Designing an antibody Fv against KhpA

The target is the bacterial RNA-binding protein KhpA: MEEFISFVVKHLVDNPEAVQVEHLEKENGRHLYRLKVGDGDLGQVIGKEGKTAKSIRTLVVAVAARKGQRAGFEIIDPAHPRDDSDRAESGPPVSGA

The starting Fv, numbered sequentially along each chain, is: VH: EVQLVESGGGLVQPGGSLRLSCAASGFDDGPYITHWVRQAPGKGLEWVAAINPGIRRTYYADSVKGRFTISADTSKNTAYLQMNSLRAEDTAVYYCSRTKNRRTLEVWGQGTLVTVSS VL: DIQMTQSPSSLSASVGDRVTITCRASQDILNYLAWYQQKPGKAPKLLIYSADTLESGVPSRFSGSRSGTDFTLTISSLQPEDFATYYCQQSLFYPPTFGQGTKVEIK

In silico complex, binder last:
Amino acid sequence: MEEFISFVVKHLVDNPEAVQVEHLEKENGRHLYRLKVGDGDLGQVIGKEGKTAKSIRTLVVAVAARKGQRAGFEIIDPAHPRDDSDRAESGPPVSGA
Amino acid sequence: EVQLVESGGGLVQPGGSLRLSCAASGFDDGPYITHWVRQAPGKGLEWVAAINPGIRRTYYADSVKGRFTISADTSKNTAYLQMNSLRAEDTAVYYCSRTKNRRTLEVWGQGTLVTVSS
Amino acid sequence: DIQMTQSPSSLSASVGDRVTITCRASQDILNYLAWYQQKPGKAPKLLIYSADTLESGVPSRFSGSRSGTDFTLTISSLQPEDFATYYCQQSLFYPPTFGQGTKVEIK
Repeated sequence: MEEFISFVVKHLVDNPEAVQVEHLEKENGRHLYRLKVGDGDLGQVIGKEGKTAKSIRTLVVAVAARKGQRAGFEIIDPAHPRDDSDRAESGPPVSGA
Repeated sequence: EVQLVESGGGLVQPGGSLRLSCAASGFDDGPYITHWVRQAPGKGLEWVAAINPGIRRTYYADSVKGRFTISADTSKNTAYLQMNSLRAEDTAVYYCSRTKNRRTLEVWGQGTLVTVSS
Repeated sequence: DIQMTQSPSSLSASVGDRVTITCRASQDILNYLAWYQQKPGKAPKLLIYSADTLESGVPSRFSGSRSGTDFTLTISSLQPEDFATYYCQQSLFYPPTFGQGTKVEIK
């Protein structure tokens, strides 16, 4: 999974060497894949109207389901790289907000 | 000090060609993206093209795609804009600019004037 | 492409006035907005990036803010050297796009 996400994203961005994919297994057995990209590459991965990130998420969910897994995909906002104190249920990071 | 110097502007007839240069000095070895931005007389700013030489990737505005080619010679710290099939609406001051990881244009040259006229 | 709509197109103000310029993006660009100042016959100069962060060496009378897709440049006390045209620019997507510009004139 990480290799798949990394391969796709490296072809979209200006700084492929900054691409990192973090894999987390959540408390409820769900898998979460978190993408970090270089500063200025966020738009290339989100895409206009969030279409690119939605497509990546769709593929991640589909591949995980074939393995009997539940998985999420999110893009780390460089301004808020880790903020576990904000536990409010958020919309997808790709929604353009 | 960091500096960008544009050159190669001038007067050219419609359908003609020019090659602009953007010579950089004082920059570190970081992976810079060079942008070209133009400004027609009395008008606003229009982004034209960009090159990331580290990954050999180029970007063009639709208005110049197929007519303009951006390139870089990293050994000379210089980017180029080859402009072919020039039109009157290409008349502008052409600025080059550099940035590392953002399309925020931090460093600008002073510009070179391109006039396309009969 | 993302359209950036600035208003007003021009304004006149006195030294010491508070000046506000607005810029609206045609879709969400997060905080990826820059403001530039351009004086006649000169290249643009970066003032603000990331919507609200001042570039080094820029006077503190300049500030930026964001509300959704609406962005504001404020000059808290206009100085004679602030006569210029100001441009916003989105930096999230290719192609990066500029607003039409706002010319600030002294009365």

Every structure and outcome here reflects a computer prediction of the interface, and none comes from an experiment.

1. Q: Evaluate N to Y at light-chain position 31, in CDR-L1: is the predicted binder better, worse or equivalent? A: Worse. Light-chain N31 has no steady contact, whereas the tyrosine rests against target A79. However, heavy-chain N101 loses target D39 and light-chain F93 loses target K48, so the new contact may cost more than it adds. The starting design remains the running best.

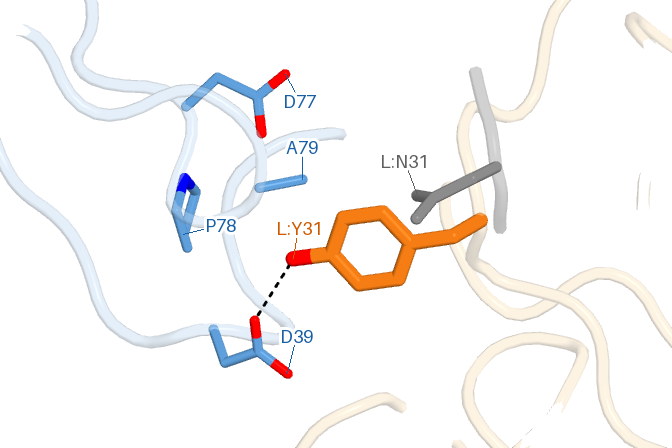
N to Y at light-chain 31 near target D77, P78 and A79, with the old side chain gray, the new one orange and target residues blue. Throughout, dashed lines are the polar contacts of just the one model drawn; the description keeps to bonds found in a majority of the models.

2. Q: Could you tell me whether Y to N at light-chain position 32, in CDR-L1, loses or gains predicted affinity? A: It loses a great deal. The tyrosine lies against L42 in a target helix, and with asparagine the complex cannot be placed reliably. A small polar amide probably cannot replace the ring against a hydrophobic side chain. Light-chain Y32 stays.

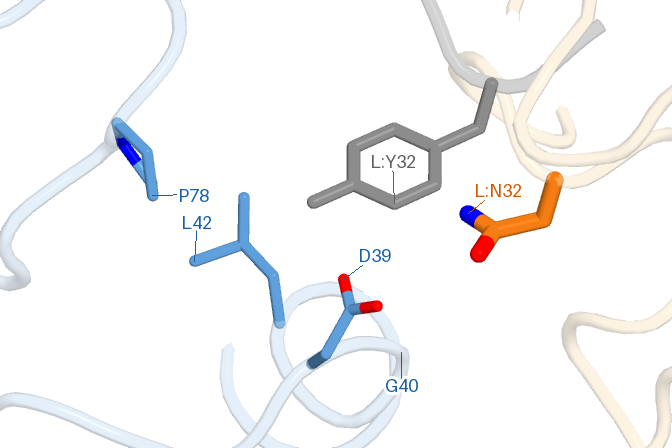
Y to N at light-chain 32, with target D39, G40, L42 and P78.

3. Q: Would you expect L to Q at light-chain position 30, together with L to R at light-chain position 92, to destabilise the complex? A: Yes, it is predicted to be much less stable. Light-chain L30, in CDR-L1, grazes target L42 and I46, while light-chain L92, in CDR-L3, sits against target L42 and G43. The mutant has no dependable binding position. Polar side chains plausibly suit this hydrophobic patch poorly, though neither mutation can be blamed individually. Both leucines stay.

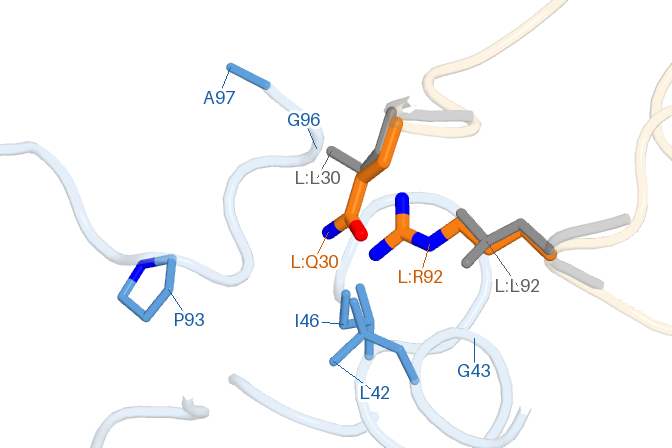
L to Q at light-chain 30 and L to R at light-chain 92, laid onto the earlier pose near target L42, G43 and I46.

4. Q: How does F to Y at light-chain position 93, in CDR-L3, affect recognition of the target? A: Predicted recognition suffers. Both rings cover target G43 and G47, but the tyrosine misses target K48, and heavy-chain N101 loses target D39. Glycines leave the backbone exposed for a flat ring to lie on, and the added hydroxyl may disturb that fit. Light-chain F93 stays.

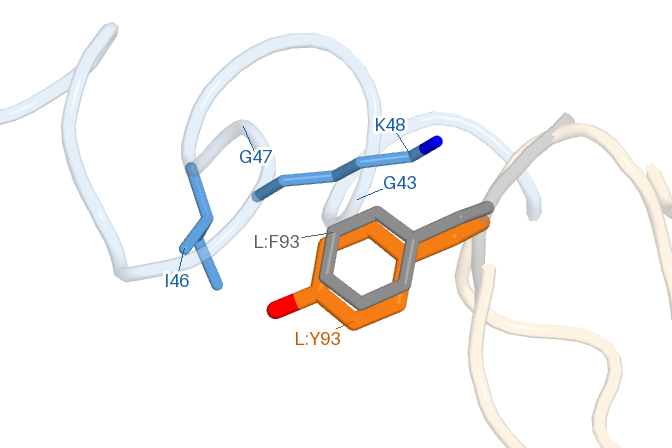
F to Y at light-chain 93, with target G43, I46, G47 and K48.

5. Q: Do R to W at heavy-chain position 103 and N to Y at light-chain position 31 leave predicted binding better or worse? A: Worse. Heavy-chain R103, in CDR-H3, forms a salt bridge with target D14 and a hydrogen bond to the backbone of target G40. Tryptophan cannot supply that charge, and the mutant's placement is uncertain. The tyrosine is already unfavorable alone, so the tryptophan's share is unclear. Neither is kept.

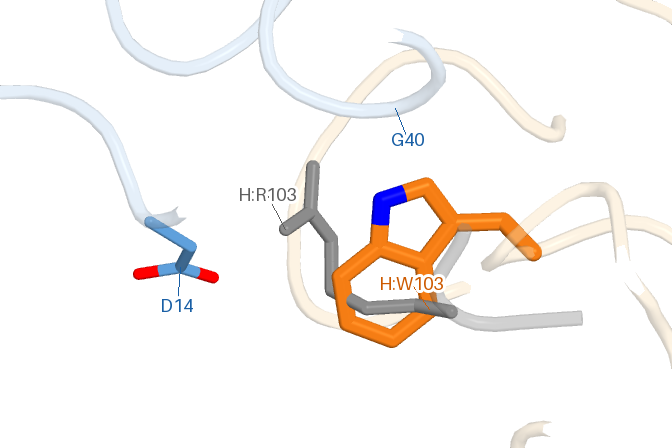
R to W at heavy-chain 103, with target D14 and G40.

6. Q: Evaluate Y to R at light-chain position 94, in CDR-L3: is the predicted binder better, worse or equivalent? A: Better. The tyrosine hydrogen-bonds to target D14 and touches target Q44. Arginine forms salt bridges with target D14 and D41 and hydrogen-bonds to the backbone of target G40, so its positive charge appears well matched to this acidic site. The binder also shifts. Heavy-chain R57 gains a salt bridge with target D14, heavy-chain I33 and N52 let go of that residue, and heavy-chain I55 trades target P16 for N15. This mutant becomes the running best.

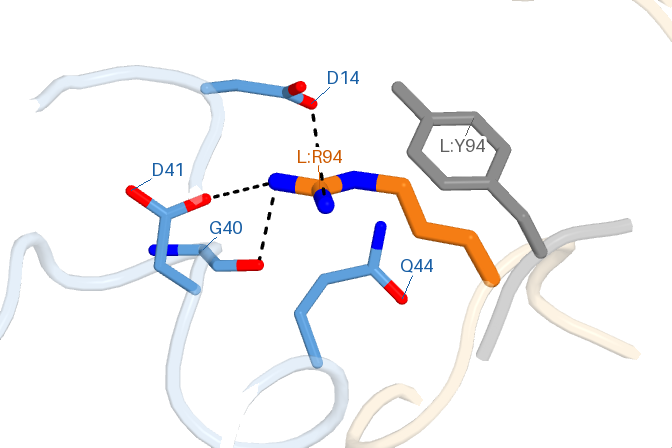
Y to R at light-chain 94, with target D14, G40, D41 and Q44.

7. Q: Does the mutant with N to K at heavy-chain position 101 and N to Y at light-chain position 31 lose or gain predicted affinity? A: Neither, to any clear degree. In CDR-H3, the lysine only brushes target D39, as the asparagine does, and forms no salt bridge. Light-chain position 31 now touches target H80 with either side chain. A nearby opposite charge seems of little use unless it engages. The running best is unchanged.

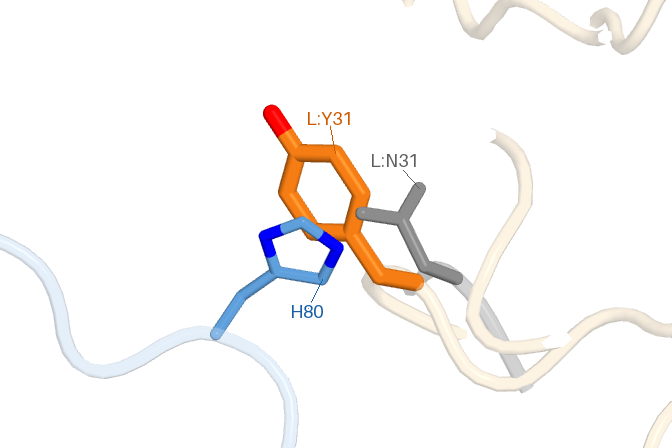
N to Y at light-chain 31, with target H80.

8. Q: Would you expect R to K at heavy-chain position 102 and R to L at heavy-chain position 103 to destabilise the complex? A: Yes, it is likely destabilised. The lysine, like the arginine before it, makes only glancing contact. Heavy-chain R103 now rests on target D39 and G40, but leucine finds no steady partner. Heavy-chain N101 gains a backbone hydrogen bond with target G40, while light-chain R94 loses its salt bridge to target D41. These losses may explain the result, though the mutations are not separated. Both are dropped.

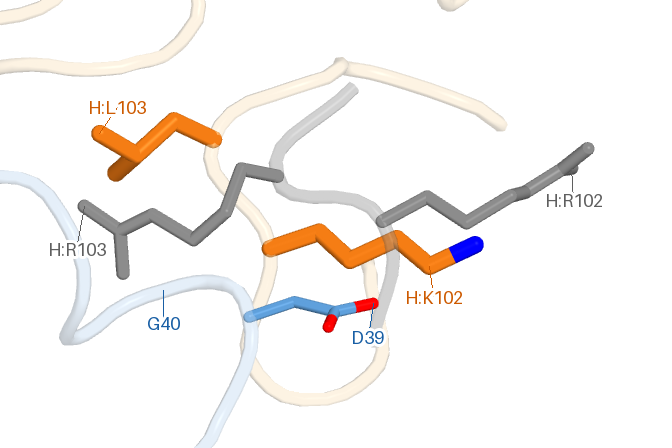
R to K at heavy-chain 102 and R to L at heavy-chain 103, with the old binder laid onto the new pose near target D39 and G40.

9. Q: What do Q to Y at light-chain position 27 and Y to I at light-chain position 32, both in CDR-L1, do to recognition? A: Predicted recognition suffers. Light-chain Y27 keeps the glutamine's hydrogen bond to the backbone of target E49, lies against that residue and adds a bond to the backbone of target G50. Heavy-chain R103 also gains a salt bridge with target D77. But light-chain Y32 touches target L42, D77 and A79 and hydrogen-bonds to D77, whereas isoleucine scarcely reaches D77. That loss may outweigh the gains, and the pair is set aside.

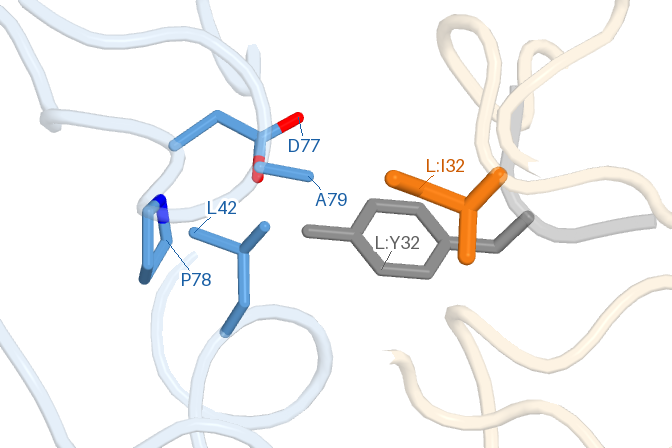
Y to I at light-chain 32, with target L42, D77, P78 and A79.

10. Q: Tell me whether T to S at light-chain position 53, in CDR-L2, leaves predicted binding better or worse. A: Neither; it looks about equal. Neither side chain makes steady contact with the target, so removing a methyl group probably matters little here. The running best keeps its threonine.

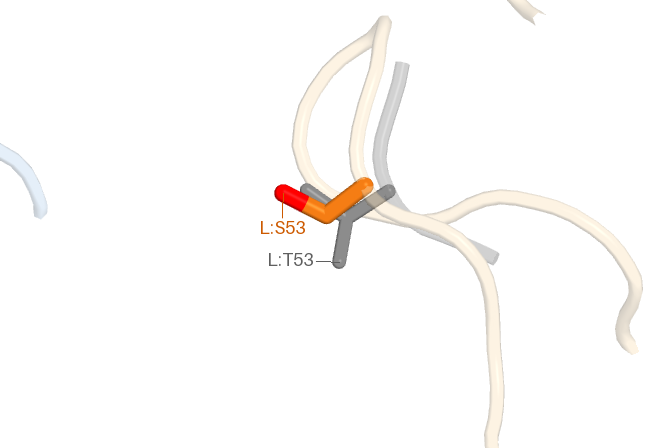
T to S at light-chain 53, with no target residue close enough to draw.

11. Q: Evaluate R to H at heavy-chain position 102 with D to Y at light-chain position 28: is the predicted binder better, worse or equivalent? A: Better. Heavy-chain R102 merely skims target D39, while histidine settles against target G40. Light-chain position 28, in CDR-L1, has no steady contact before or after, but neighboring light-chain Q27 gains contact with target K48. The histidine's fit could help, as could removing a negative charge when the target site is acidic, but the credit cannot be divided. Both mutations enter the running best.

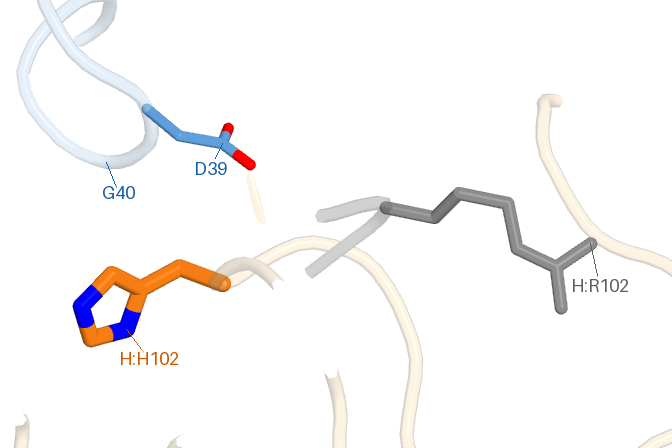
R to H at heavy-chain 102, with the old binder laid onto the new pose near target D39 and G40.

12. Q: On this background, do R to W at heavy-chain position 103 and N to Y at light-chain position 31 lose or gain predicted affinity? A: They lose affinity. Heavy-chain R103 now has a salt bridge with target D39, while tryptophan only grazes target G40. The tyrosine meets target H80 more fully than asparagine does, but heavy-chain H102 loses target G40 and light-chain Q27 loses target K48. Giving up a charge beside an acidic loop is a plausible cause, though not an isolated one. Neither mutation is kept.

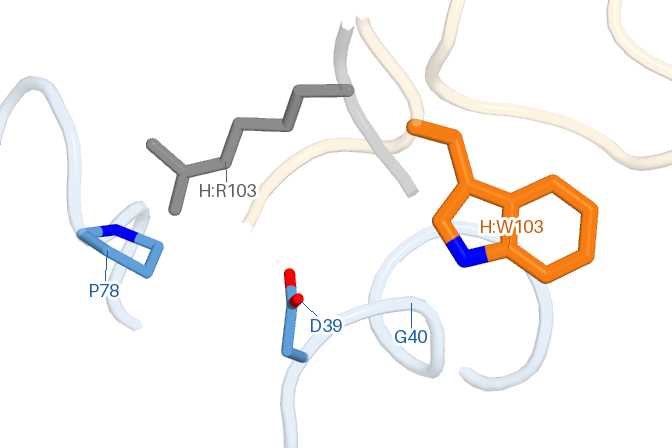
R to W at heavy-chain 103, with target D39, G40 and P78.

13. Q: Would you expect D to I at heavy-chain position 29 and Y to F at light-chain position 32 to destabilise the complex? A: Yes, the predicted destabilisation is large. Heavy-chain position 29, in CDR-H1, has no steady contact with either residue. Phenylalanine still meets target L42 but loses target D77, having no hydroxyl for the hydrogen bond. Heavy-chain H102 also loses target G40. The hydroxyl looks valuable, although an indirect effect of the isoleucine cannot be excluded. The running best stands.

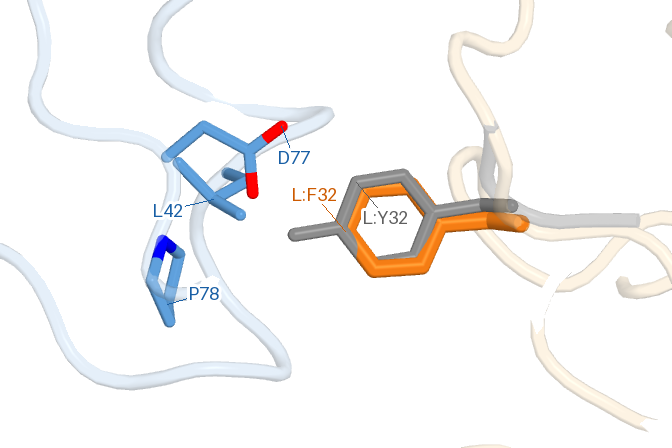
Y to F at light-chain 32, with target L42, D77 and P78.

14. Q: How do L to Y at light-chain position 92 and R to F at light-chain position 94 affect recognition? A: Predicted recognition suffers badly. Light-chain L92 fits against target L42, G43 and I46, and light-chain R94 holds target D14, D41 and G40. With both replaced, no trustworthy arrangement emerges. Phenylalanine cannot form salt bridges and tyrosine may crowd the helix, so either or both could be responsible. Both are discarded.

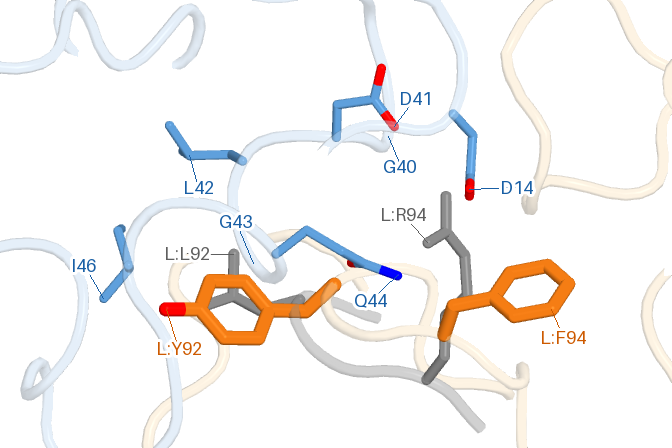
L to Y at light-chain 92 and R to F at light-chain 94, with target D14, D41, L42, G43 and I46.

15. Q: Does R to K at heavy-chain position 57, in CDR-H2, leave predicted binding better or worse? A: Neither; it looks about equal. Lysine still touches target D14 but lacks the arginine's salt bridge, and heavy-chain H102 loses target G40. The contacts do not explain why this costs so little, though light-chain R94 may already satisfy that aspartate's charge. Heavy-chain R57 stays.

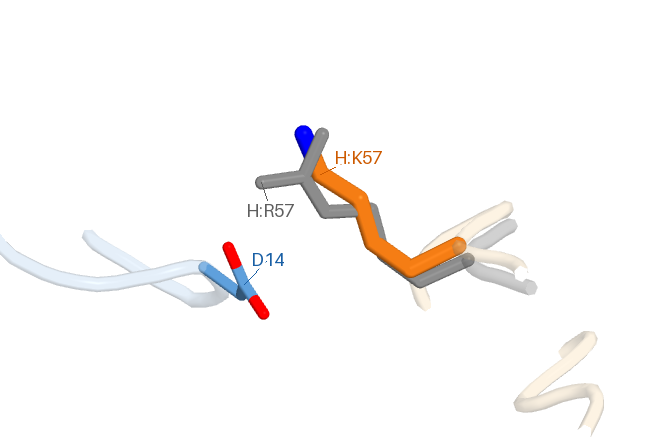
R to K at heavy-chain 57, with target D14.

The best design overall is mutant 11, carrying Y to R at light-chain 94, D to Y at light-chain 28 and R to H at heavy-chain 102. It is predicted to bind far better than the starting design, with moderate confidence in the modelled interface.

Its sequence is: VH: EVQLVESGGGLVQPGGSLRLSCAASGFDDGPYITHWVRQAPGKGLEWVAAINPGIRRTYYADSVKGRFTISADTSKNTAYLQMNSLRAEDTAVYYCSRTKNHRTLEVWGQGTLVTVSS VL: DIQMTQSPSSLSASVGDRVTITCRASQYILNYLAWYQQKPGKAPKLLIYSADTLESGVPSRFSGSRSGTDFTLTISSLQPEDFATYYCQQSLFRPPTFGQGTKVEIK

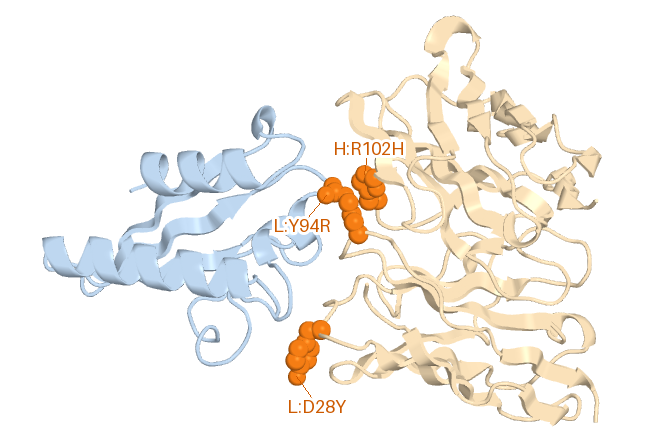
The whole final complex, with the target pale blue, the binder pale orange and side chains that differ from the start as orange spheres.

Against KhpA, the predictions favor positive charge that actually reaches the target's aspartates. Light-chain R94, bridging target D14 and D41, is the clearest case. Heavy-chain R103 pairs with target D39, and every mutant replacing it with a hydrophobic residue fares worse, though always alongside another mutation. Heavy-chain I55, Y59 and R57 surround target D14, with lysine tolerated at 57. Heavy-chain H102 on target G40 and light-chain Y28 are supported only as a pair.

Around target L42, G43, I46 and G47, the predictions favor hydrophobic side chains that fit closely: leucine at light-chain 92 and phenylalanine at light-chain 93. At light-chain 32 they favor tyrosine, whose ring meets target L42 while its hydroxyl can bond to target D77. They argue against making this patch more polar, replacing light-chain Y32, or removing the arginine at light-chain 94 or heavy-chain 103. They also give no reason to add bulk at light-chain 31, where no tyrosine mutant improves on the running best.